# Redesigning an antibody against a RelE/ParE toxin, one substitution at a time

The target is a type II toxin-antitoxin system toxin of the RelE/ParE family, from Rhodospirillales. The binder is an antibody Fv, a heavy and a light variable domain. Residues are numbered sequentially along each chain shown, not by an antibody scheme.

Target sequence: MRITFSPAAQTDLEEIGDAIASDNPSRAISFIQEIRQHCDAIVTAPRAAPERNDLAPGLRMLVHGNYLIFYRILDREIRIERVLHGARNILALLG

Starting design, heavy then light: VH: EVQLVESGGGLVQPGGSLRLSCAASGFTLSDYYMHWVRQAPGKGLEWVAKILASAGRTYYADSVKGRFTISADTSKNTAYLQMNSLRAEDTAVYYCSREDPKFFSFYLDYWGQGTLVTVSS VL: DIQMTQSPSSLSASVGDRVTITCRASQDIYDNLAWYQQKPGKAPKLLIYSADRLASGVPSRFSGSRSGTDFTLTISSLQPEDFATYYCQQSSFFGPWTFGQGTKVEIK

Folding the sequences together gives this model.
């Protein structure tokens, strides 16, 4: 079981990281590491996080500080679908 | 099978220009970061630039900013390095290489064989 | 920029020796370090990624470790095909990537 990031999640992280790096490059690096470590922990209990079928079928959600990590469990991978700031209009962004 | 083939190296005078190509096969180039890494004769490796074509994101080493431009043509599955205002210190073998961004692990898994650029009077 | 200080610059060793090469990062890079092997006239080849993870097809005599900002590549029993130059590489999604200066491993 491997962790992967969808194209949308890659873009989410790039945008968040670039915004942080403009003021604090070291913090941008540590933020990406925190996200990777939090996501790696999913492998030990993939079904522990709450389902958010109200947003999309099969979607699960984790909280990471002010951010929400959305993922799906697939055949041989756990795919991170989005990483979004919790203040954003989540329903509109997940569509 | 993943393959990267560089071309376009050669002899050029200081102040001149040269365009390198990196033809990719076995994967869709626009979904990956494509990198250029150079190695001066008898010296170590120096990172030059990277591009993620699907996102239009580019990054450059300070030593080449303003002189080199990395680009991609997704219809040809090819990355390019446009090198302008060349200097003697740009003499190197230029490798293209690939980074899979979906793992966020930041390493170069495949490399081409390189193309030699010589900047000399 | 993050600097990588690699040592030694060269070493001589015999087949069967345990070889250790080190890199130090100028600031915390977590596990974002890779090791590459390069033979003369050839492109580099990935050995280790994420500080301690072995790349596909790489012999188990190669291993990587991390202690803070200090990183180590170990070859547990040097083989004839291991005489090469080794580079560490830090990666940063948001800044320039940098390589160590290289360590040439030669036959004694």
């Amino acid at each position: 079981m491997r962790i992967t990031f969808s194209p949308a999640a890659q873009t989410d992280l790039e945008e968040i990281g670039d915004a942080i790096a403009s003021d604090n490059p070291s913090r941008a690096i540590s933020f990406i590491q925190e996200i990777r470590q939090h996501c790696d922990a999913i492998v030990t209990a993939p079904r522990a996080a709450p389902e958010r079928n109200d947003l999309a079928p099969g979607l699960r959600m984790l909280v990471h500080g002010n951010y929400l990590i959305f993922y799906r469990i697939l055949d041989r991978e756990i795919r991170i679908e989005r990483v979004l700031h919790g203040a954003r209009n989540i329903l509109a962004l997940l569509g | 099978e993943v393959q990267l083939v560089e071309s376009g190296g050669g002899l050029v005078q200081p102040g001149g220009s040269l365009r390198l190509s990196c033809a990719a096969s076995g994967f869709t180039l626009s979904d990956y970061y494509m990198h250029w890494v150079r190695q001066a004769p008898g010296k170590g490796l120096e990172w030059v630039a990277k591009i993620l074509a699907s996102a239009g994101r580019t990054y450059y080493a300070d030593s080449v900013k303003g002189r080199f431009t990395i680009s991609a043509d997704t219809s040809k599955n090819t990355a390019y390095l446009q090198m302008n205002s060349l200097r003697a210190e740009d003499t190197a073998v230029y490798y293209c290489s690939r980074e899979d961004p979906k793992f966020f692990s930041f390493y170069l898994d495949y490399w081409g064989q390189g193309t030699l650029v010589t900047v000399s009077s | 920029d993050i600097q990588m200080t690699q040592s030694p610059s060269s070493l001589s060793a015999s087949v069967g020796d345990r070889v250790t090469i080190t890199c130090r990062a100028s600031q915390d890079i977590y596990d974002n370090l890779a090791w590459y092997q390069q033979k003369p006239g050839k492109a580099p080849k990935l050995l280790i990624y994420s500080a301690d993870r072995l790349a596909s097809g790489v012999p188990s005599r190669f291993s990587g470790s991390r202690s803070g900002t200090d990183f180590t590549l170990t070859i547990s029993s040097l083989q004839p095909e291991d005489f090469a130059t080794y580079y560490c590489q830090q990666s940063s999604f948001f800044g320039p990537w940098t390589f160590g200066q290289g360590t040439k491993v030669e036959i004694k």

The structures and the outcomes below are all computed, not measured, so experiments could tell a different story.

The antibody sits on the toxin's helices and the edge of one strand. Three features matter. Glu14, Glu15 and Asp18 form an acidic patch, faced by heavy Arg57. Leu13, Ile29 and Ile32 offer a greasy surface, joined by Phe5 from the strand; heavy Phe104 and light Phe94 lie against parts of it. Arg36 of the toxin supplies positive charge, met by light Asp31 and Asn32. Along the strand, heavy Lys102 pairs backbone to backbone with Phe5.

Each variant is compared with the best design so far, and its substitutions are kept only if it is predicted to improve on that design.

## 1. Heavy Lys102 to tyrosine

This variant has tyrosine in place of heavy Lys102, in CDR-H3. It is predicted to bind worse, so lysine stays. Lys102 packs against the toxin's Thr4 and shares a backbone hydrogen bond with Phe5. Tyr102 moves to Ile3 and hydrogen-bonds to Asp40, but the bond with Phe5 is gone. Its neighbor Phe103 also leaves Arg2 and Thr4 for Phe5. The likely cost is the disturbed strand pairing, which the new contacts do not seem to repay.

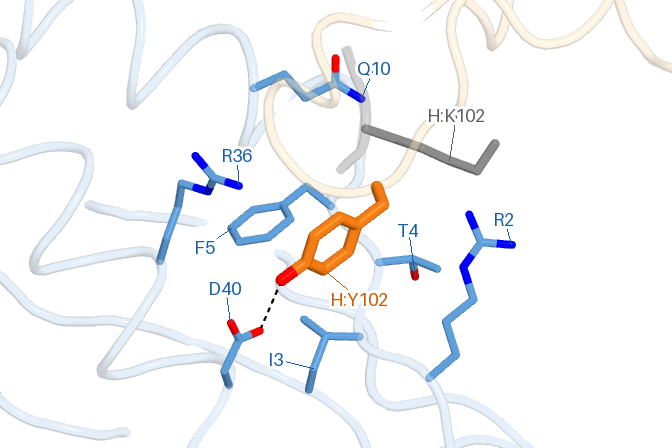
Heavy Lys102 (gray) replaced by tyrosine (orange), with the target's Arg2, Ile3, Thr4, Phe5, Gln10, Arg36 and Asp40 in blue. Throughout, dashed lines are the polar contacts of just the one model drawn; some don't hold up in repeat predictions, and the text doesn't count them.

## 2. Heavy Tyr33 to arginine

Here arginine stands in place of heavy Tyr33, in CDR-H1. By the score it is level with the best design so far, which is left unchanged. Tyr33 only grazes the toxin's Glu14, whereas Arg33 forms a salt bridge with it. Opposite charges suit each other, but Arg57 already serves this glutamate, so a second arginine may add little. Heavy Phe104 also loses its contact with Gln10.

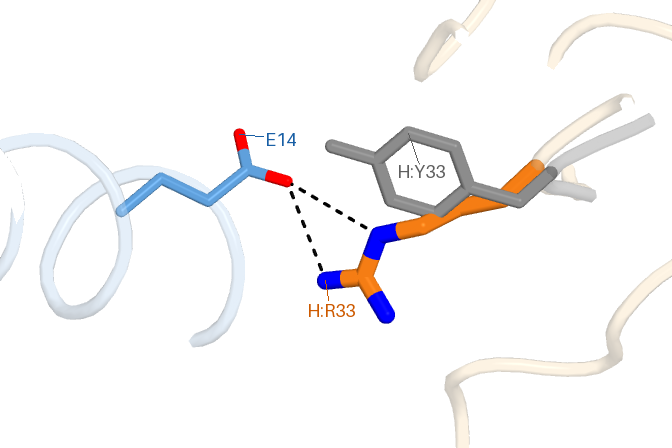
Arginine in place of heavy Tyr33, beside Glu14 of the target.

## 3. Heavy Arg57 to threonine, with heavy Lys102 to histidine

Two substitutions come together: threonine in place of heavy Arg57, in CDR-H2, and histidine in place of heavy Lys102. The pair is computed to be strongly unfavorable, and neither is kept. Arg57 packs on Glu14 and forms salt bridges with Glu14 and Asp18 of the toxin. Threonine is uncharged and short, so it cannot replace those bridges. The model gives no reliable placement for this variant, so its new contacts are unknown, and the two losses cannot be separated.

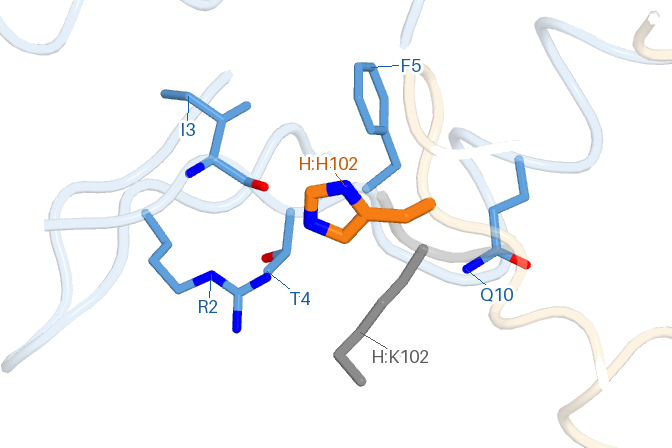
Histidine in place of heavy Lys102, laid onto the earlier design's pose, with the target's Arg2, Ile3, Thr4, Phe5 and Gln10.

## 4. Heavy Ser105 to proline

Proline takes the place of heavy Ser105, in CDR-H3. The score barely separates this variant from the best design so far, and serine remains. Ser105 hardly meets the toxin's Arg36, while Pro105 packs against it. In exchange, the backbone of heavy Phe104 loses its hydrogen bond to Arg36, and Lys102 comes away from Thr4. Gains and losses may simply offset each other.

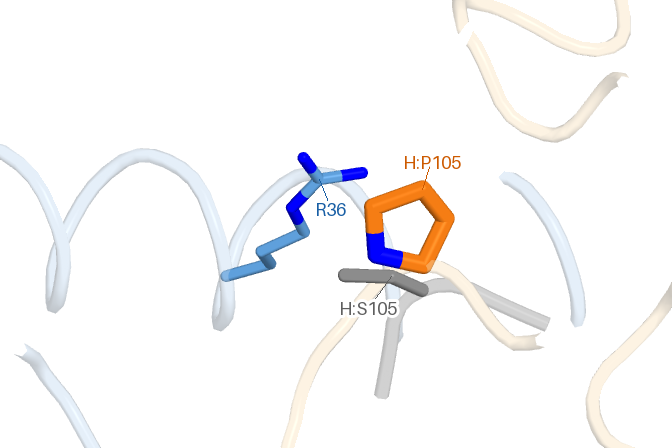
Proline in place of heavy Ser105, next to Arg36 of the target.

## 5. Heavy Lys102 to serine, with light Phe94 to serine

This variant places serine at two sites, replacing heavy Lys102 and light Phe94, the latter in CDR-L3. It is far inferior by the score, so both original residues stay. Phe94 packs on Gly17, Ala21, Ala28 and Ile32 of the toxin, a largely nonpolar surface. Serine is small and polar, and probably fills that space poorly. With no dependable pose for the variant, the share due to each substitution stays open.

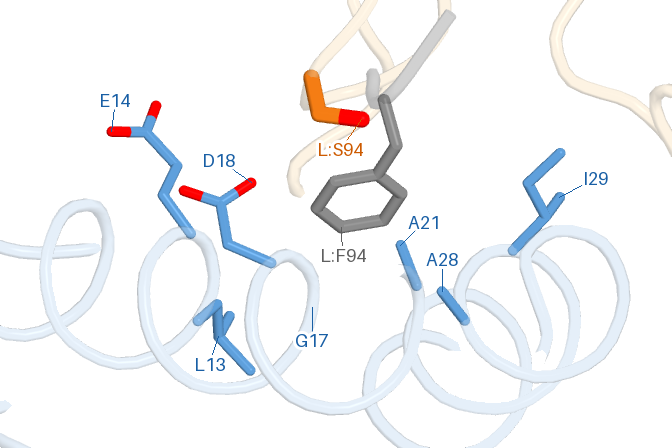
Serine in place of light Phe94, with the target's Leu13, Glu14, Gly17, Asp18, Ala21, Ala28 and Ile29.

## 6. Heavy Arg57 to glycine, with light Phe93 to lysine

Glycine replaces heavy Arg57, and lysine replaces light Phe93, in CDR-L3. Together they are predicted to bind much worse, and the design does not change. Glycine has no side chain with which to reach Glu14 and Asp18. Lys93 does bring positive charge near Glu14, where Phe93 had packed, but this evidently does not rescue the pair in the prediction. The modelled pose is again too uncertain to read new contacts from.

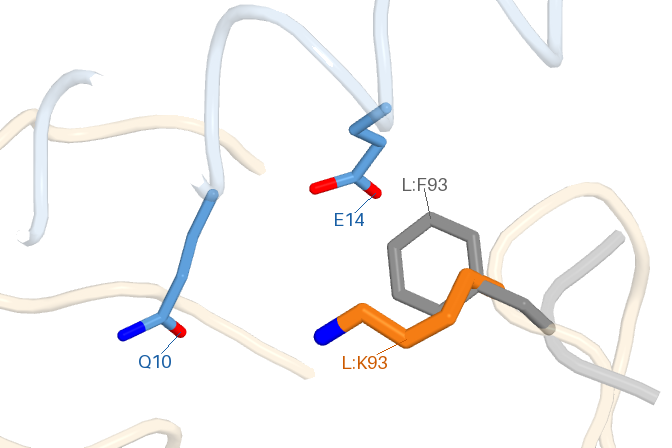
Lysine in place of light Phe93, with Gln10 and Glu14 of the target.

## 7. Heavy Lys102 to phenylalanine, with heavy Phe104 to threonine

Both substitutions fall in CDR-H3: phenylalanine in place of heavy Lys102 and threonine in place of heavy Phe104. The outcome is computed to be very unfavorable, and neither is carried forward. Phe104 covers Phe5, Gln10, Leu13, Ile32 and Arg36 of the toxin. Threonine is much smaller and would be expected to leave part of that surface bare. The variant's own placement is not trustworthy, and the effect of Phe102 cannot be told apart.

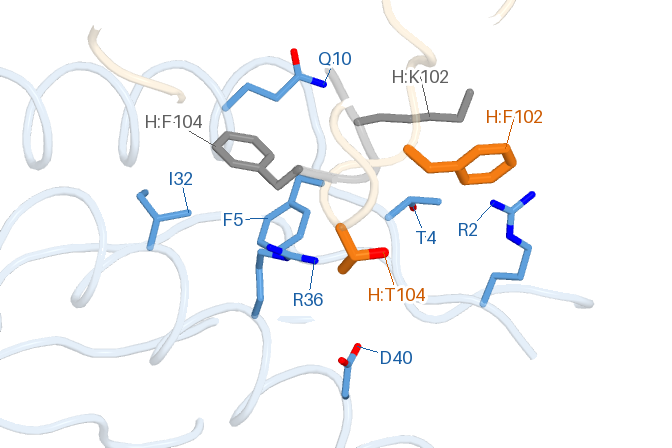
Threonine in place of heavy Phe104 and phenylalanine in place of heavy Lys102, laid onto the earlier design's pose, with the target's Arg2, Thr4, Phe5, Gln10, Ile32, Arg36 and Asp40.

## 8. Heavy Pro101 to lysine, with heavy Phe104 to tryptophan

Lysine stands in place of heavy Pro101, and tryptophan in place of heavy Phe104. This variant is predicted to bind far worse than the best design so far, which keeps proline and phenylalanine. Pro101 packs on the toxin's Gln10, close to the surface that Phe104 covers. Tryptophan is aromatic too, but bulkier, and may not fit there. That remains a guess, since the model settles on no clear pose and Lys101 changes at the same time.

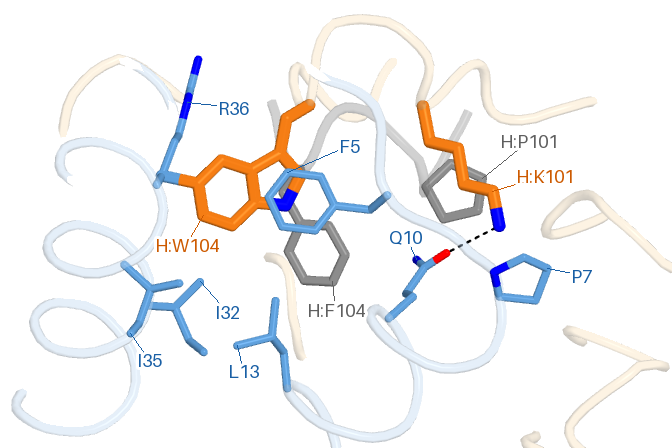
Tryptophan in place of heavy Phe104 and lysine in place of heavy Pro101, with the target's Phe5, Pro7, Gln10, Leu13, Ile32, Ile35 and Arg36.

## 9. Heavy Leu52 to arginine

Arginine replaces heavy Leu52, in CDR-H2. The variant is superior by the score, and Arg52 is carried forward. Leu52 makes no lasting contact with the toxin. Arg52 hydrogen-bonds to Gln10 and Thr11, packs on Gln10 and forms a salt bridge with Glu14. A long, positively charged side chain suits this polar, acidic stretch of helix, which probably explains the gain.

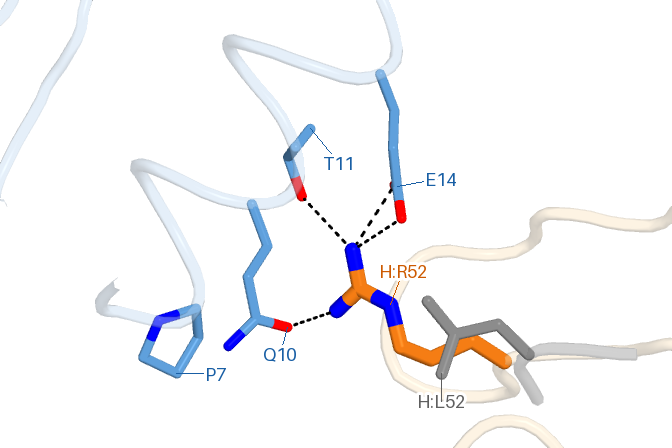
Arginine in place of heavy Leu52, with the target's Pro7, Gln10, Thr11 and Glu14.

## 10. Heavy Phe104 to tyrosine

With Arg52 in place, this variant has tyrosine in place of heavy Phe104. It is computed to be unfavorable, so phenylalanine stays. Tyr104 keeps every packing contact of Phe104, along with the backbone hydrogen bond to Arg36, and its side chain adds a hydrogen bond to the backbone of the toxin's Gln10. The contacts alone would not foretell a loss. One possibility is that a polar hydroxyl is costly in so greasy a setting.

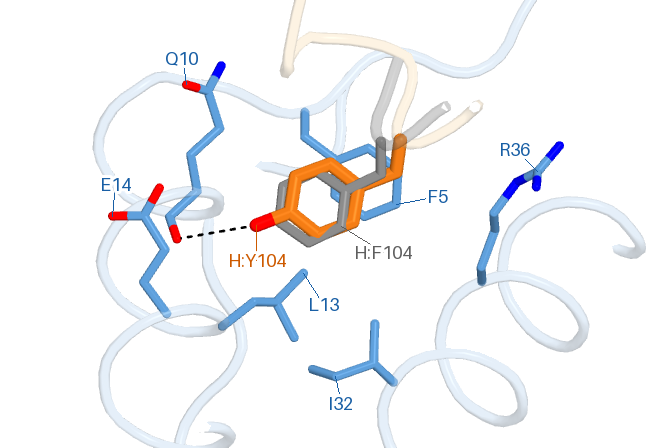
Tyrosine in place of heavy Phe104, with the target's Phe5, Gln10, Leu13, Glu14, Ile32 and Arg36.

## 11. Light Asn32 to alanine, with light Phe94 to isoleucine

Alanine replaces light Asn32, in CDR-L1, and isoleucine replaces light Phe94. The pair is predicted to bind worse, and both substitutions are dropped. Asn32 hydrogen-bonds to Arg36 of the toxin, which Ala32 cannot do with its side chain. Ile94 still meets Gly17 and Ala28, but the contacts with Ala21 and Ile29 disappear. Less contact at both sites fits the result, without showing which matters more.

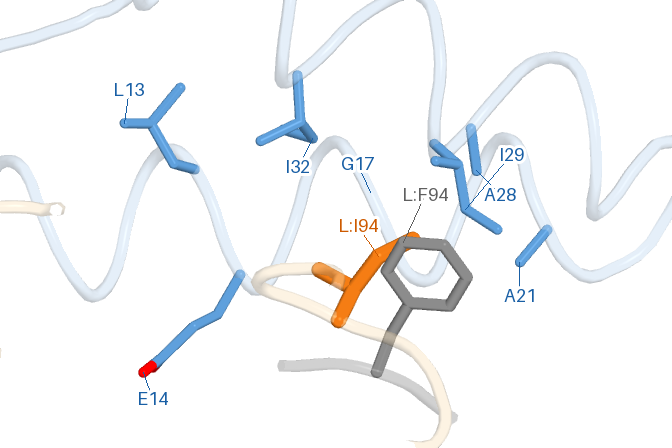
Isoleucine in place of light Phe94, with the target's Leu13, Glu14, Gly17, Ala21, Ala28, Ile29 and Ile32.

## 12. Heavy Phe104 to leucine, with light Phe93 to isoleucine

Here leucine stands in place of heavy Phe104 and isoleucine in place of light Phe93. By the score the variant is superior, and both substitutions join Arg52 in the best design so far. Leu104 keeps Phe5 and Arg36 of the toxin but gives up Gln10, Leu13 and Ile32. Ile93 holds the same three partners as Phe93: Leu13, Glu14 and Ile32. The contact list does not explain the gain, and the credit cannot be divided. Both new residues do remain nonpolar.

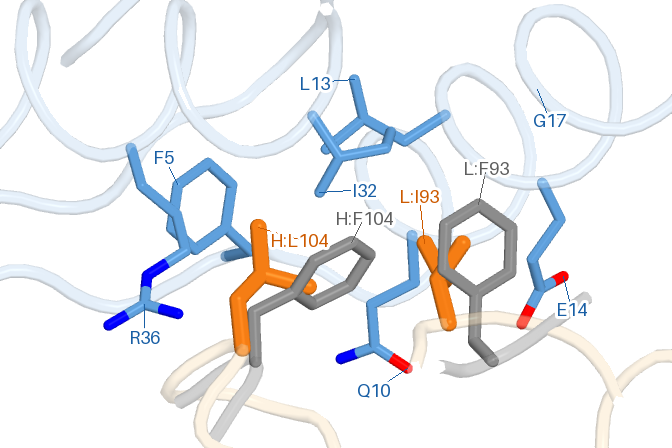
Leucine in place of heavy Phe104 and isoleucine in place of light Phe93, with the target's Phe5, Gln10, Leu13, Glu14, Gly17, Ile32 and Arg36.

## 13. Heavy Arg57 to lysine

Lysine takes the place of heavy Arg57. The two are computed to be equally favorable, near enough, and arginine is retained. Lys57 still packs on the toxin's Glu14 and keeps the salt bridge with Asp18, though the one with Glu14 goes, as does contact with Glu15. Retaining the positive charge is probably what holds the score steady.

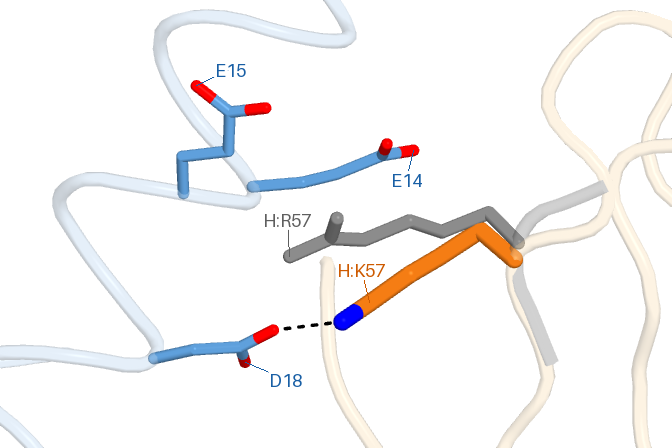
Lysine in place of heavy Arg57, with Glu14, Glu15 and Asp18 of the target.

## 14. Light Gln27 to asparagine

This variant has asparagine in place of light Gln27, in CDR-L1. It shows no real difference by the score, and glutamine stays. Gln27 lies at the rim, scarcely reaching Ser26 and Ile29 of the toxin, and the shorter Asn27 has no steady contact at all. With so little contact to lose, a flat result is unsurprising.

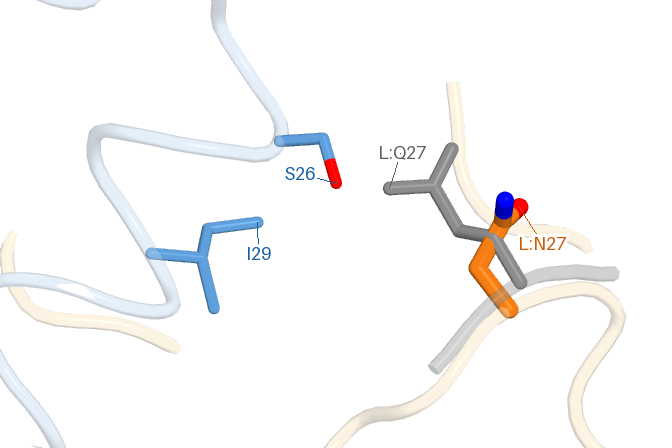
Asparagine in place of light Gln27, with Ser26 and Ile29 of the target.

## 15. Light Asn32 to phenylalanine

Phenylalanine replaces light Asn32. The variant is predicted to bind better, and Phe32 is carried forward with Arg52, Leu104 and Ile93. Asn32 has a hydrogen bond to the toxin's Arg36. Phe32 gives that up and packs on Ile29, Gln33 and Arg36 instead. A broad aromatic ring probably makes fuller use of this partly greasy surface. Nearby, heavy Tyr33 now packs on Glu14, and light Ile93 shifts toward Ile29.

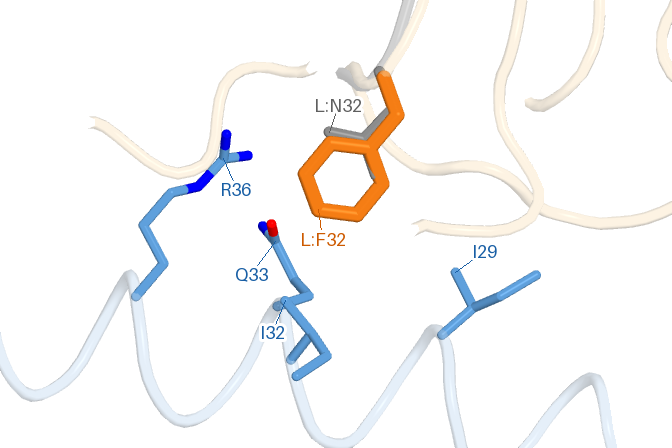
Phenylalanine in place of light Asn32, with the target's Ile29, Ile32, Gln33 and Arg36.

## 16. Heavy Arg52 to leucine, with light Phe32 to asparagine

Leucine in place of heavy Arg52 and asparagine in place of light Phe32 restore the starting residues at both sites. The variant is far inferior by the score, and the best design so far keeps Arg52 and Phe32. Leu52 barely reaches Gln10 of the toxin, losing the salt bridge with Glu14. Asn32 regains its hydrogen bond to Arg36 but not the packing on Ile29 and Gln33. Each loss mirrors a gain seen earlier, though this variant cannot weigh one against the other.

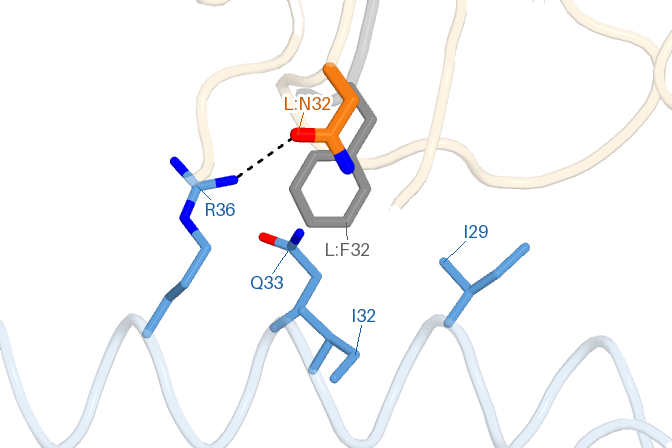
Asparagine in place of light Phe32, with the target's Ile29, Ile32, Gln33 and Arg36.

## 17. Light Phe32 to glutamate

Glutamate now stands in place of light Phe32. It is predicted to bind much worse, and phenylalanine stays. Glu32 forms a salt bridge with the toxin's Arg36 and a hydrogen bond with Gln33, yet contact with Ile29 is lost. Charge attraction alone does not seem to make up for the missing aromatic, nonpolar surface.

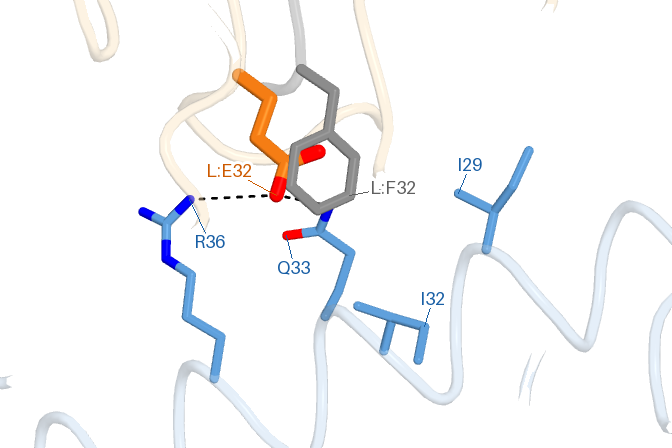
Glutamate in place of light Phe32, with the target's Ile29, Ile32, Gln33 and Arg36.

## 18. Light Asp31 to tyrosine

Tyrosine replaces light Asp31, in CDR-L1. The substitution is computed to be highly unfavorable, so aspartate is kept. Asp31 forms a salt bridge with the toxin's Arg36. Tyr31 turns to Asp40, packing on it and forming a hydrogen bond, and Arg36 loses its charged partner. That loss is the simplest explanation for the drop.

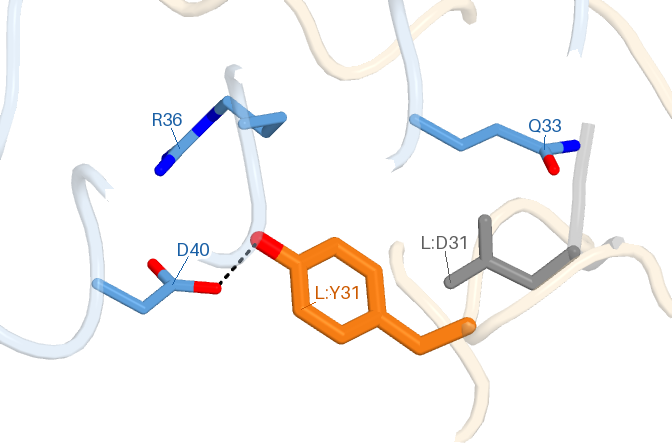
Tyrosine in place of light Asp31, with Gln33, Arg36 and Asp40 of the target.

## The final design

The best design overall is the one reached with light Phe32. It differs from the start at four positions: heavy Arg52 and Leu104, and light Phe32 and Ile93. It is predicted to bind far better than the starting design.

Final design, heavy then light: VH: EVQLVESGGGLVQPGGSLRLSCAASGFTLSDYYMHWVRQAPGKGLEWVAKIRASAGRTYYADSVKGRFTISADTSKNTAYLQMNSLRAEDTAVYYCSREDPKFLSFYLDYWGQGTLVTVSS VL: DIQMTQSPSSLSASVGDRVTITCRASQDIYDFLAWYQQKPGKAPKLLIYSADRLASGVPSRFSGSRSGTDFTLTISSLQPEDFATYYCQQSSIFGPWTFGQGTKVEIK

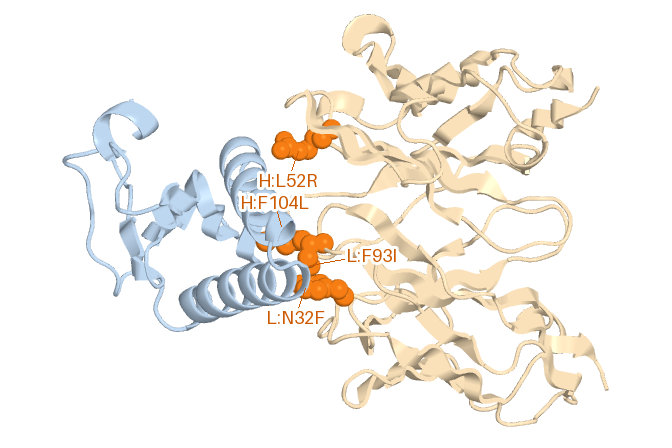
The whole final complex, with the target in pale blue, the binder in pale orange and the side chains that differ from the start as orange spheres.

## What this target wants from a binder

The predictions favor positive charge opposite the acidic helix. Heavy Arg52 reaches Gln10, Thr11 and Glu14, and heavy position 57 accepts arginine or lysine. Threonine and glycine at 57 appear only in pairs that fare far worse. More charge is not always better, since arginine at heavy 33 changes nothing.

Near the toxin's Arg36, the two neighboring light-chain positions want different things. Position 31 favors aspartate, for its salt bridge. Position 32 favors phenylalanine over asparagine and glutamate, so it is best given to a flat, nonpolar ring.

The greasy center calls for nonpolar side chains of the right size. At heavy 104, leucine arrives in a winning pair, tyrosine alone is worse, and threonine and tryptophan sit in failing pairs. Light 93 takes isoleucine in that same winning pair, while lysine there belongs to a failing one. Light Phe94 is best left alone, as serine and isoleucine both come in losing pairs.

Along the strand, heavy Lys102 is worth keeping. Tyrosine alone is worse there, and histidine, serine and phenylalanine all occur in pairs that do badly. Light Gln27 and heavy Ser105 matter little to the score, at least for the single substitutions tried.